An arginine flanked by aromatic side chains marks this site on trigger factor from Paracoccaceae, a surface built mostly from strands. The binder is a nanobody, and the target sequence may cover just one domain of the protein.

Target: MPELADFEGAWRIERIVRNAIGEDATFAGAARFVREGDVLRLTEAGQMRIGAQSFHAERQYLWQQDGGLIRLNFDDGRFFHAFDPAAPAPQAHHDCAPDLYRVGYDFSHWPDWRAEWHVTGPRKDYRMCSSYFRDAA

Starting nanobody: QVQLVESGGALVQPGGSLRLSCAASGFTVKNHVVRWYRQAPGKEREWVAGMDDLGIEKSYEDSVKGRFTISRDDARNTVYLQMNSLKPEDTAVYYCNVEADKQYWGQGTQVTVSS

Predicted starting complex, target first:
């Protein structure tokens, strides 16, 4: 089971979005966890594809150890969710009414790992699977 | 009454910077997808930058990547586009767009980059 420090460094990321209401998407790029005191800043950047269109996309999170949990905040410090990396199938959610963001993590093939989101709401119904691979280069 | 009002467009020299603002009234931009578009004379309106509903994912058209930054201030109900290292090809009318129960558009603000 990984601890916060085990995430530090560079990762290759692949993401697939399967959308029940809107368009599917794919994303390929790099993820990097950089130590900032007690926090790891996760930056993800790469190319998103929706149909024939391709464009640059990026996102950031702040990860920190919170007892036995790993806590994620948005880059402005607002709480996002927390998960137990030691659980067999770590799960969490983030309520952003009227929408619900549910996530499951899979660390069983460490150092490769995945996060799978299911996002539901009045105008949303999509699943997003992000796969992270340790980047040797 | 729902309105989006862009401001901050100006005449600037190449290499200069501008910050565009898009103030919303009659609804809130929080938890909505926000975008900037631009339209140069004689061309189709084109997407420039976007931000997802949570404000996490920011996306950019390739020609502005690294030069432009989209942001949102929920307390001021305002969307911004910071434009750095401006080039003559950035000359256009810039439009703010918010996707909520329907698409909302501003009237646009003129940016001119000329030596």

All structures and binding outcomes here are computed, not measured. Numbering runs sequentially along each chain and follows no antibody scheme.

The starting binder docks mainly through CDR2. Its E57 forms a salt bridge with that arginine, target R59, and its D53 with target K124. Binder L54 and I56 lie against a patch including target Y61, F74, F80, C96 and Y101. Binder K58 and Y60 make backbone hydrogen bonds to target E58 and H56. Each step edits the running best, initially this nanobody.

## Step 1: E57->R

Does E57->R make the binder–target association less stable?

Prediction: Yes, it becomes far less stable. The glutamate rests against target A57 and pairs with R59, whereas the arginine variant cannot be placed reliably. Facing one positive charge with another probably causes repulsion. The starting design stays.

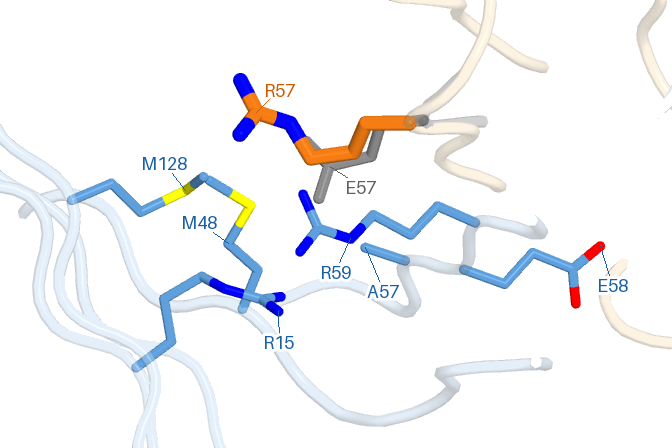
E57->R near target A57 and R59, with the old side chain gray, the new one orange and target residues blue. These views use one predicted model apiece and draw its polar contacts as dashes; the text counts only contacts that most of the models share.

## Step 2: L54->M and I56->Y

Can you tell whether L54->M with I56->Y damages the interface?

Prediction: Yes, binding likely suffers. Methionine keeps target F80 and Y101 but loses C96. Tyrosine keeps target F74 and hydrogen-bonds to R78, but leaves R59, Y61 and F80. Binder E57 switches its salt bridge from target R59 to R15, and binder D53 gains a hydrogen bond to target Y126. Poorer nonpolar packing may be responsible, though neither edit is isolated. Both are dropped.

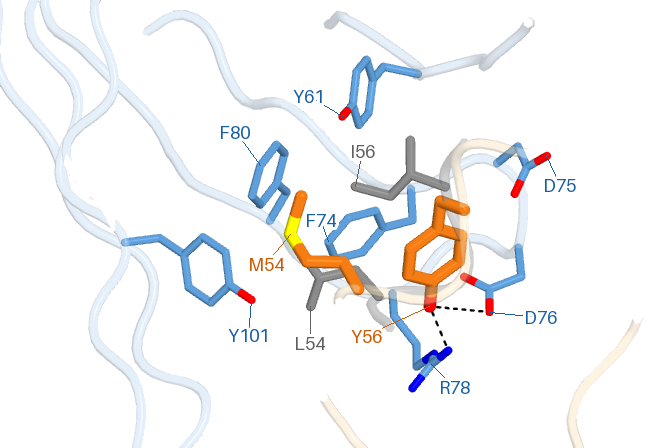
L54->M and I56->Y among target Y61, F74, R78, F80 and Y101.

## Step 3: E57->I

Does E57->I reduce the binder's affinity for the target?

Prediction: Yes, affinity seems to fall sharply. Isoleucine cannot replace the salt bridge to target R59, and no dependable pose emerges. Since a neutral residue also fails, the negative charge itself probably matters. E57 stays.

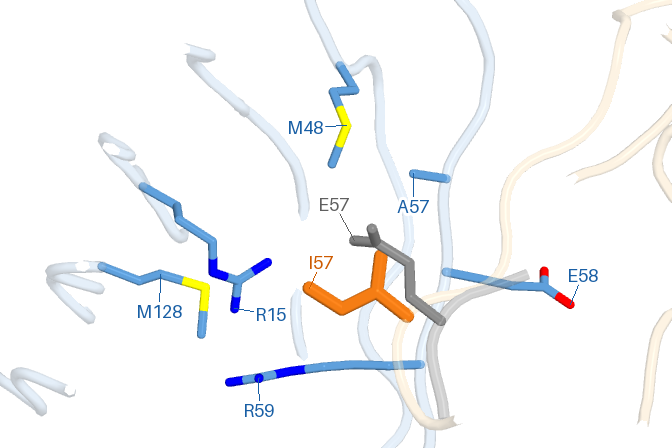
E57->I beside target R15, A57 and R59.

## Step 4: S59->H

Does S59->H destabilize the complex?

Prediction: No, the complex becomes more stable. Like serine, histidine lies against target F55 and A57, and its ring plausibly covers them better. Elsewhere, binder L54 gains a backbone hydrogen bond to target R78, binder K58 pairs with target D75, and binder Y60 settles against target H56. Binder D53 loses its hydrogen bond to target Y101, and binder E57 eases off target A57. The edit joins the running best.

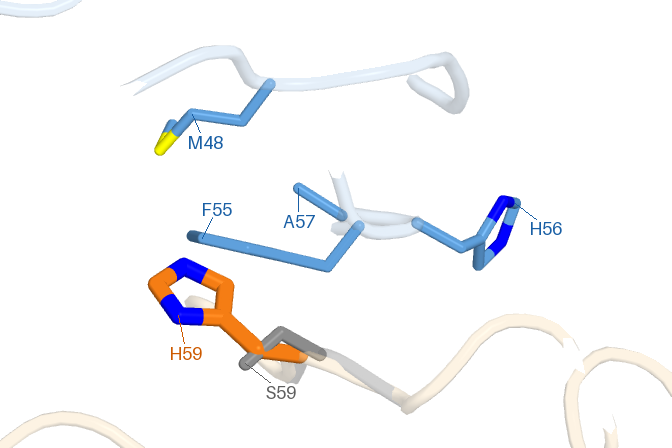
S59->H beside target F55 and A57.

## Step 5: V33->P

Would you expect V33->P to harm the interface?

Prediction: No, binding likely holds about level. Neither residue at this CDR1 position touches the target consistently, which may explain the indifference. The running best keeps valine.

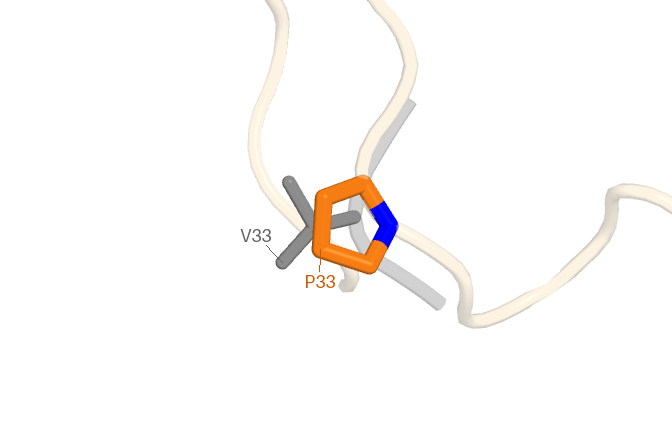
V33->P, with no target residue near enough to draw.

## Step 6: H59->Y

Does H59->Y lower affinity?

Prediction: No, affinity seems steady. Tyrosine keeps target F55 and A57 and also reaches M48, while binder K58 loses its salt bridge to target D75. Either ring appears to suit this surface, and histidine stays.

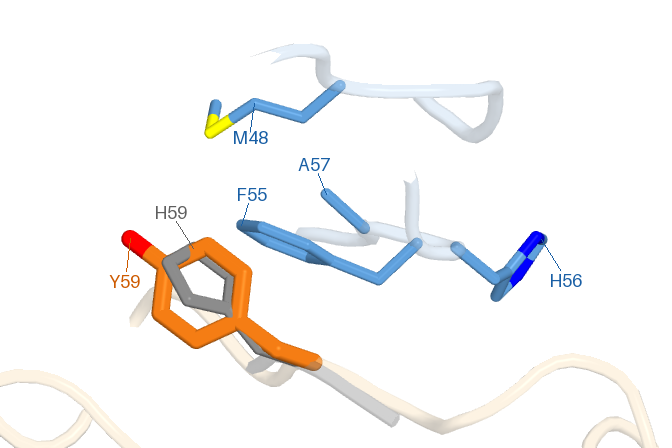
H59->Y near target M48, F55 and A57.

## Step 7: D53->K

Does D53->K make the association less stable?

Prediction: Yes, much less stable. Aspartate sits near the like-charged target D99 but pairs with target K124. With lysine, the binder finds no convincing placement, suggesting that complementing K124 matters more than complementing D99. D53 stays.

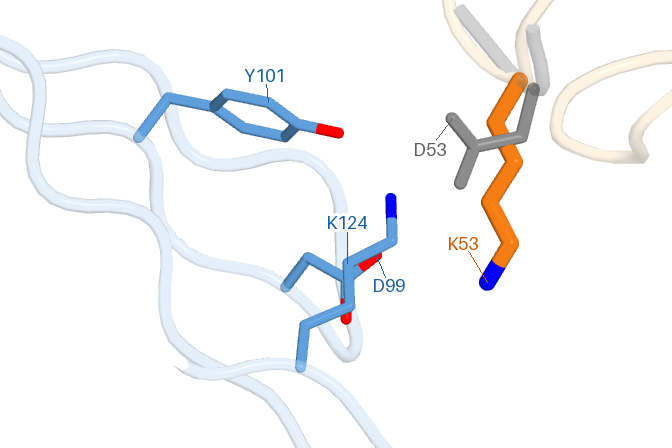
D53->K near target D99, Y101 and K124.

## Step 8: K58->Y

Can you say whether K58->Y damages the interface?

Prediction: Yes, binding likely suffers. Tyrosine preserves the backbone hydrogen bond with target E58 and leans on that residue, but gives up the salt bridge to target D75. Lysine probably suits these acidic neighbours better, and it is retained.

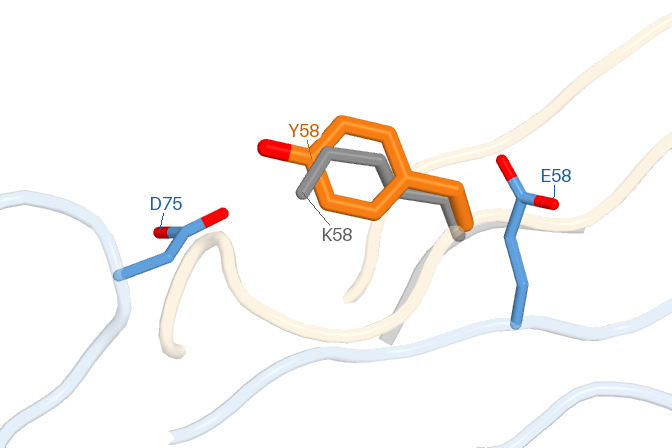
K58->Y beside target E58 and D75.

## Step 9: D53->E and E57->Q

Do D53->E and E57->Q together reduce affinity?

Prediction: Yes, affinity seems to drop steeply. In the running best, D53 pairs with target K124, while E57 only grazes target R59 and its neighbours. Lengthening one acid and neutralizing the other leaves no reliable pose, and either edit could be responsible. Neither is kept.

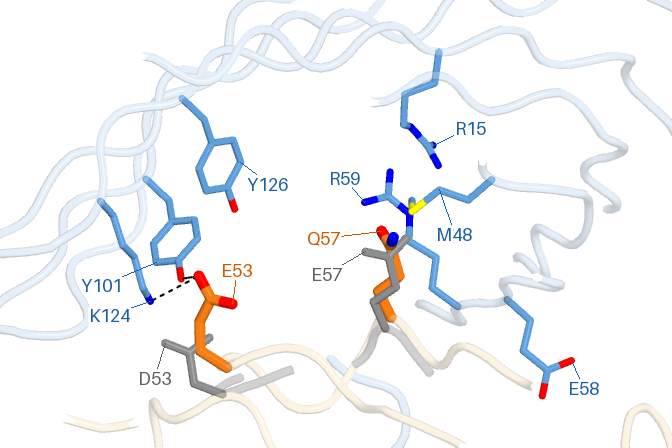
D53->E and E57->Q with target R15, R59, Y101 and K124.

## Step 10: I56->L

Is the association less stable after I56->L?

Prediction: No, it becomes more stable. In the running best, isoleucine contacts target Y61 and F74, and leucine adds R59 and F80. Moving the branch point outward seems to fit this largely aromatic patch better. The gain comes despite binder K58 losing its salt bridge to target D75. L56 is carried forward.

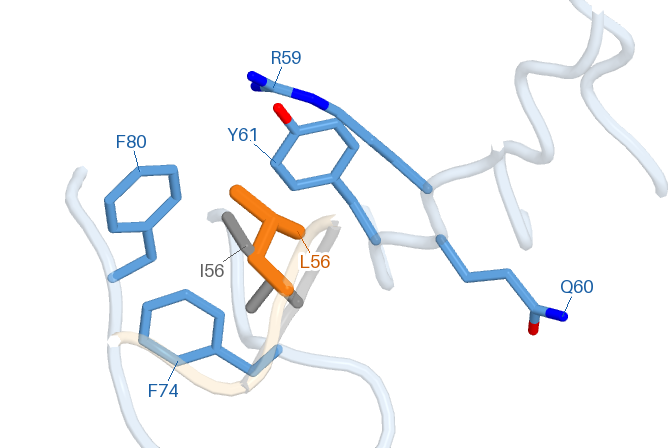
I56->L among target R59, Y61, F74 and F80.

## Step 11: L56->R

Would L56->R harm the interface?

Prediction: Yes, binding likely suffers. Arginine still meets target Y61 and F74, but loses F80 and brings its charge close to R59. Repulsion and reduced packing are plausible causes. Leucine stays.

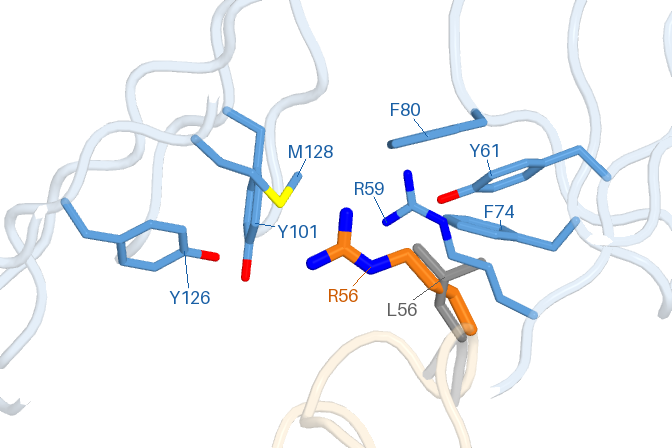
L56->R near target R59, Y61, F74 and F80.

## Step 12: L54->Y

Does L54->Y weaken affinity for the target?

Prediction: Yes, affinity seems to decrease greatly. Leucine nestles against target C96 and Y101, with a backbone hydrogen bond to R78. The tyrosine variant has no trustworthy pose, perhaps because its rigid ring is too bulky here. It is dropped.

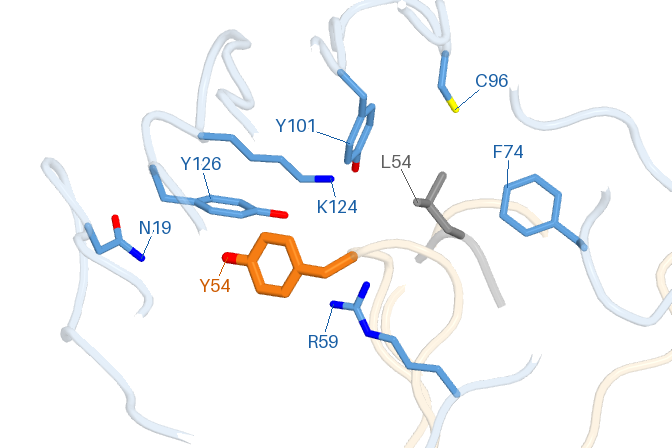
L54->Y laid onto the earlier design's pose, near target F74, C96 and Y101.

## Step 13: L54->F

Does L54->F make the complex less stable?

Prediction: Yes, far less stable. Leucine's fit against target C96 and Y101 again gives way to an uncertain placement. Phenylalanine lacks tyrosine's hydroxyl, so the ring itself is the likelier difficulty. L54 stays.

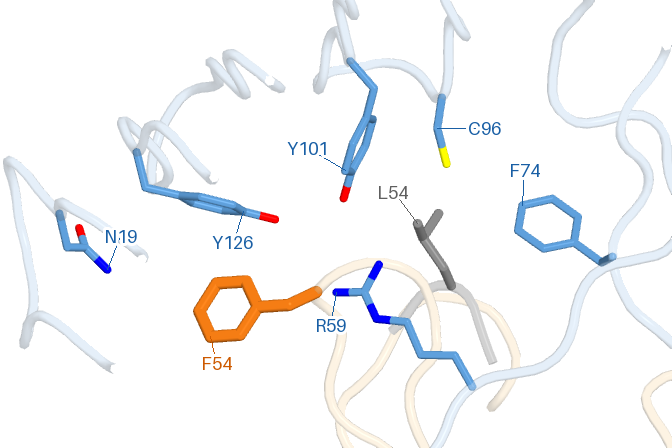
L54->F overlaid on the earlier design's pose, beside target F74, C96 and Y101.

## Step 14: N31->D and H32->K

Can you tell whether N31->D with H32->K damages the interface?

Prediction: No, the pair likely benefits binding. In CDR1, position 31 only brushes target C96 before and after, and position 32 has no lasting contact in either form. The contacts do not explain the gain, and neither edit can be credited alone. Both enter the running best.

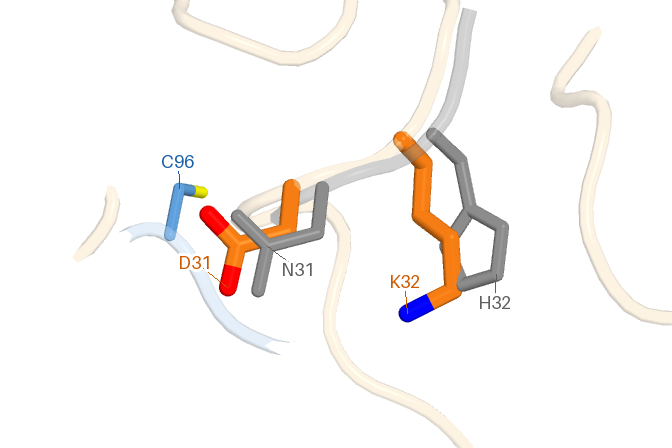
N31->D and H32->K with target C96.

## Step 15: D31->V and E57->K

Do D31->V and E57->K lower affinity?

Prediction: Yes, affinity seems to fall a long way. D31 hardly meets target C96, whereas E57 forms a salt bridge with target R59, and the variant cannot be docked with confidence. Earlier results at position 57 point to the charge reversal, though valine may contribute. Both edits are dropped.

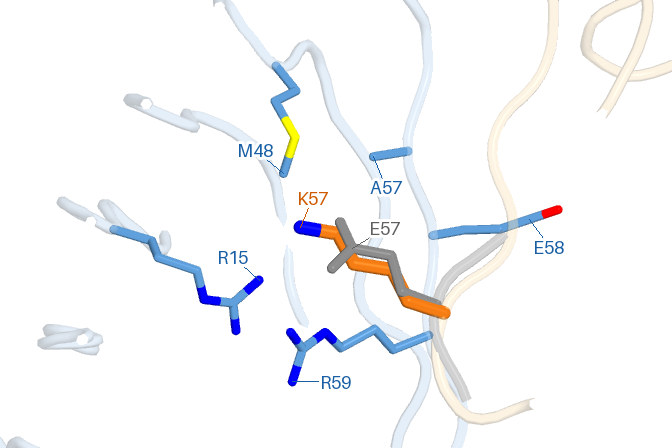
E57->K laid onto the earlier design's pose, near target R15 and R59.

## Step 16: L54->F and L56->H

Do L54->F and L56->H destabilize the association?

Prediction: Yes, it becomes less stable. Phenylalanine keeps leucine's contacts with target F74, C96, Y101 and R78, and adds H94. Histidine keeps target R59, Y61 and F74 and hydrogen-bonds to the backbone of Q60. The contacts do not explain the loss, or why it is milder than with L54->F alone. Both leucines stay.

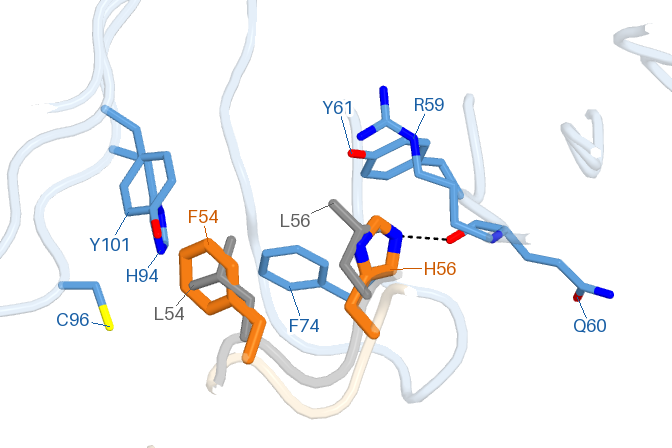
L54->F and L56->H among target Q60, Y61, F74, H94 and Y101.

## Step 17: D31->F and G55->N

Would you expect D31->F with G55->N to damage the interface?

Prediction: Yes, binding likely suffers badly. D31 and G55 only skim target C96 and R78, respectively, yet the variant has no dependable pose. CDR2 may need glycine's backbone freedom, or phenylalanine may crowd CDR1, but the effects cannot be separated. Neither edit is kept.

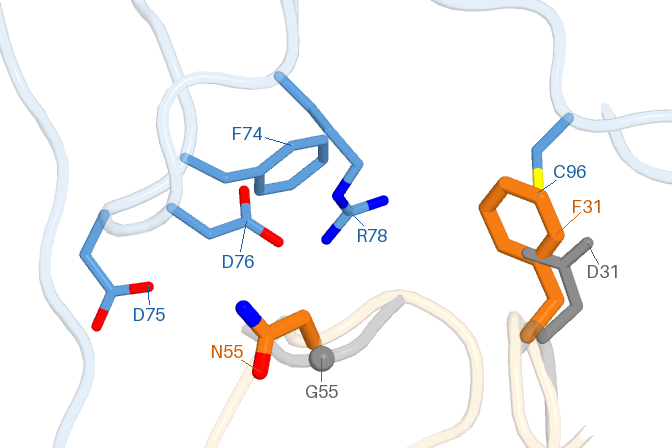
D31->F and G55->N overlaid on the earlier design's pose, near target F74, R78 and C96.

## Step 18: L54->W

Does L54->W reduce affinity?

Prediction: Yes, affinity seems to decrease sharply. Tryptophan retains the contacts with target F74, C96, Y101 and R78, and adds a hydrogen bond to Y101. However, binder E57 loses both its packing and its salt bridge with target R59. Accommodating the large ring may shift the loop. Leucine stays.

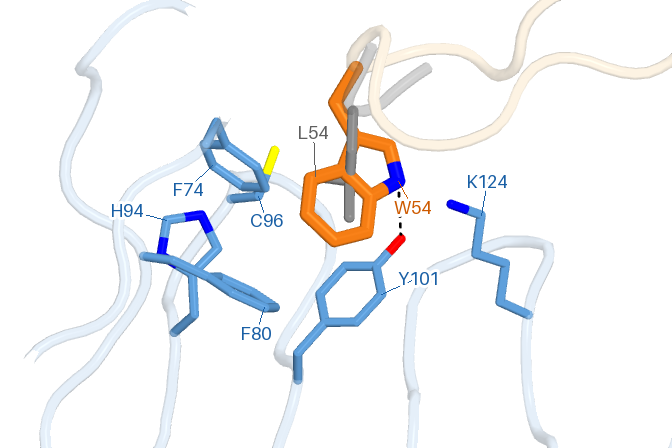
L54->W among target F74, H94, C96 and Y101.

## What this target wants

The overall best is the design from step 14, carrying N31->D, H32->K, I56->L and S59->H. It is predicted to bind far better than the start, with a confidently modelled interface.

Final nanobody: QVQLVESGGALVQPGGSLRLSCAASGFTVKDKVVRWYRQAPGKEREWVAGMDDLGLEKHYEDSVKGRFTISRDDARNTVYLQMNSLKPEDTAVYYCNVEADKQYWGQGTQVTVSS

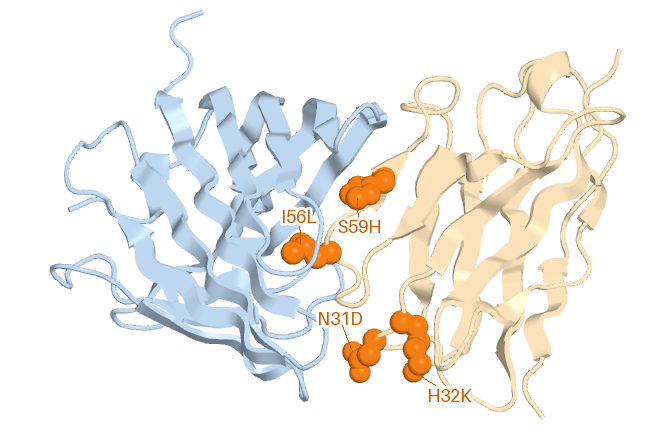
The whole final complex, with the target pale blue, the binder pale orange and side chains that differ from the start as orange spheres.

The predictions favor an interface carried by CDR2, with charged residues around a nonpolar centre. Binder D53 and E57 complement target K124 and R59. Binder K58 suits target D75, although that salt bridge comes and goes. Leucine is preferred at binder position 54, against target F74, C96 and Y101, and at 56, against target R59, Y61 and F74. Binder position 59 does best with a histidine or tyrosine ring over target F55 and A57.

Around this centre, binder K58 and Y60 pair backbone to backbone with the target strand, binder W47 and K65 rest on target F55 and H56, and E99 in CDR3 forms a salt bridge with target R123. Binder D31 and K32 are favored as a pair, for unclear reasons, and keeping G55 is the cautious choice.

The predictions argue against positive charge at binder positions 53, 56 or 57, removing the acid at 57, aromatic rings at 54 and tyrosine at 58. Extra contacts from a larger side chain do not by themselves improve predicted binding.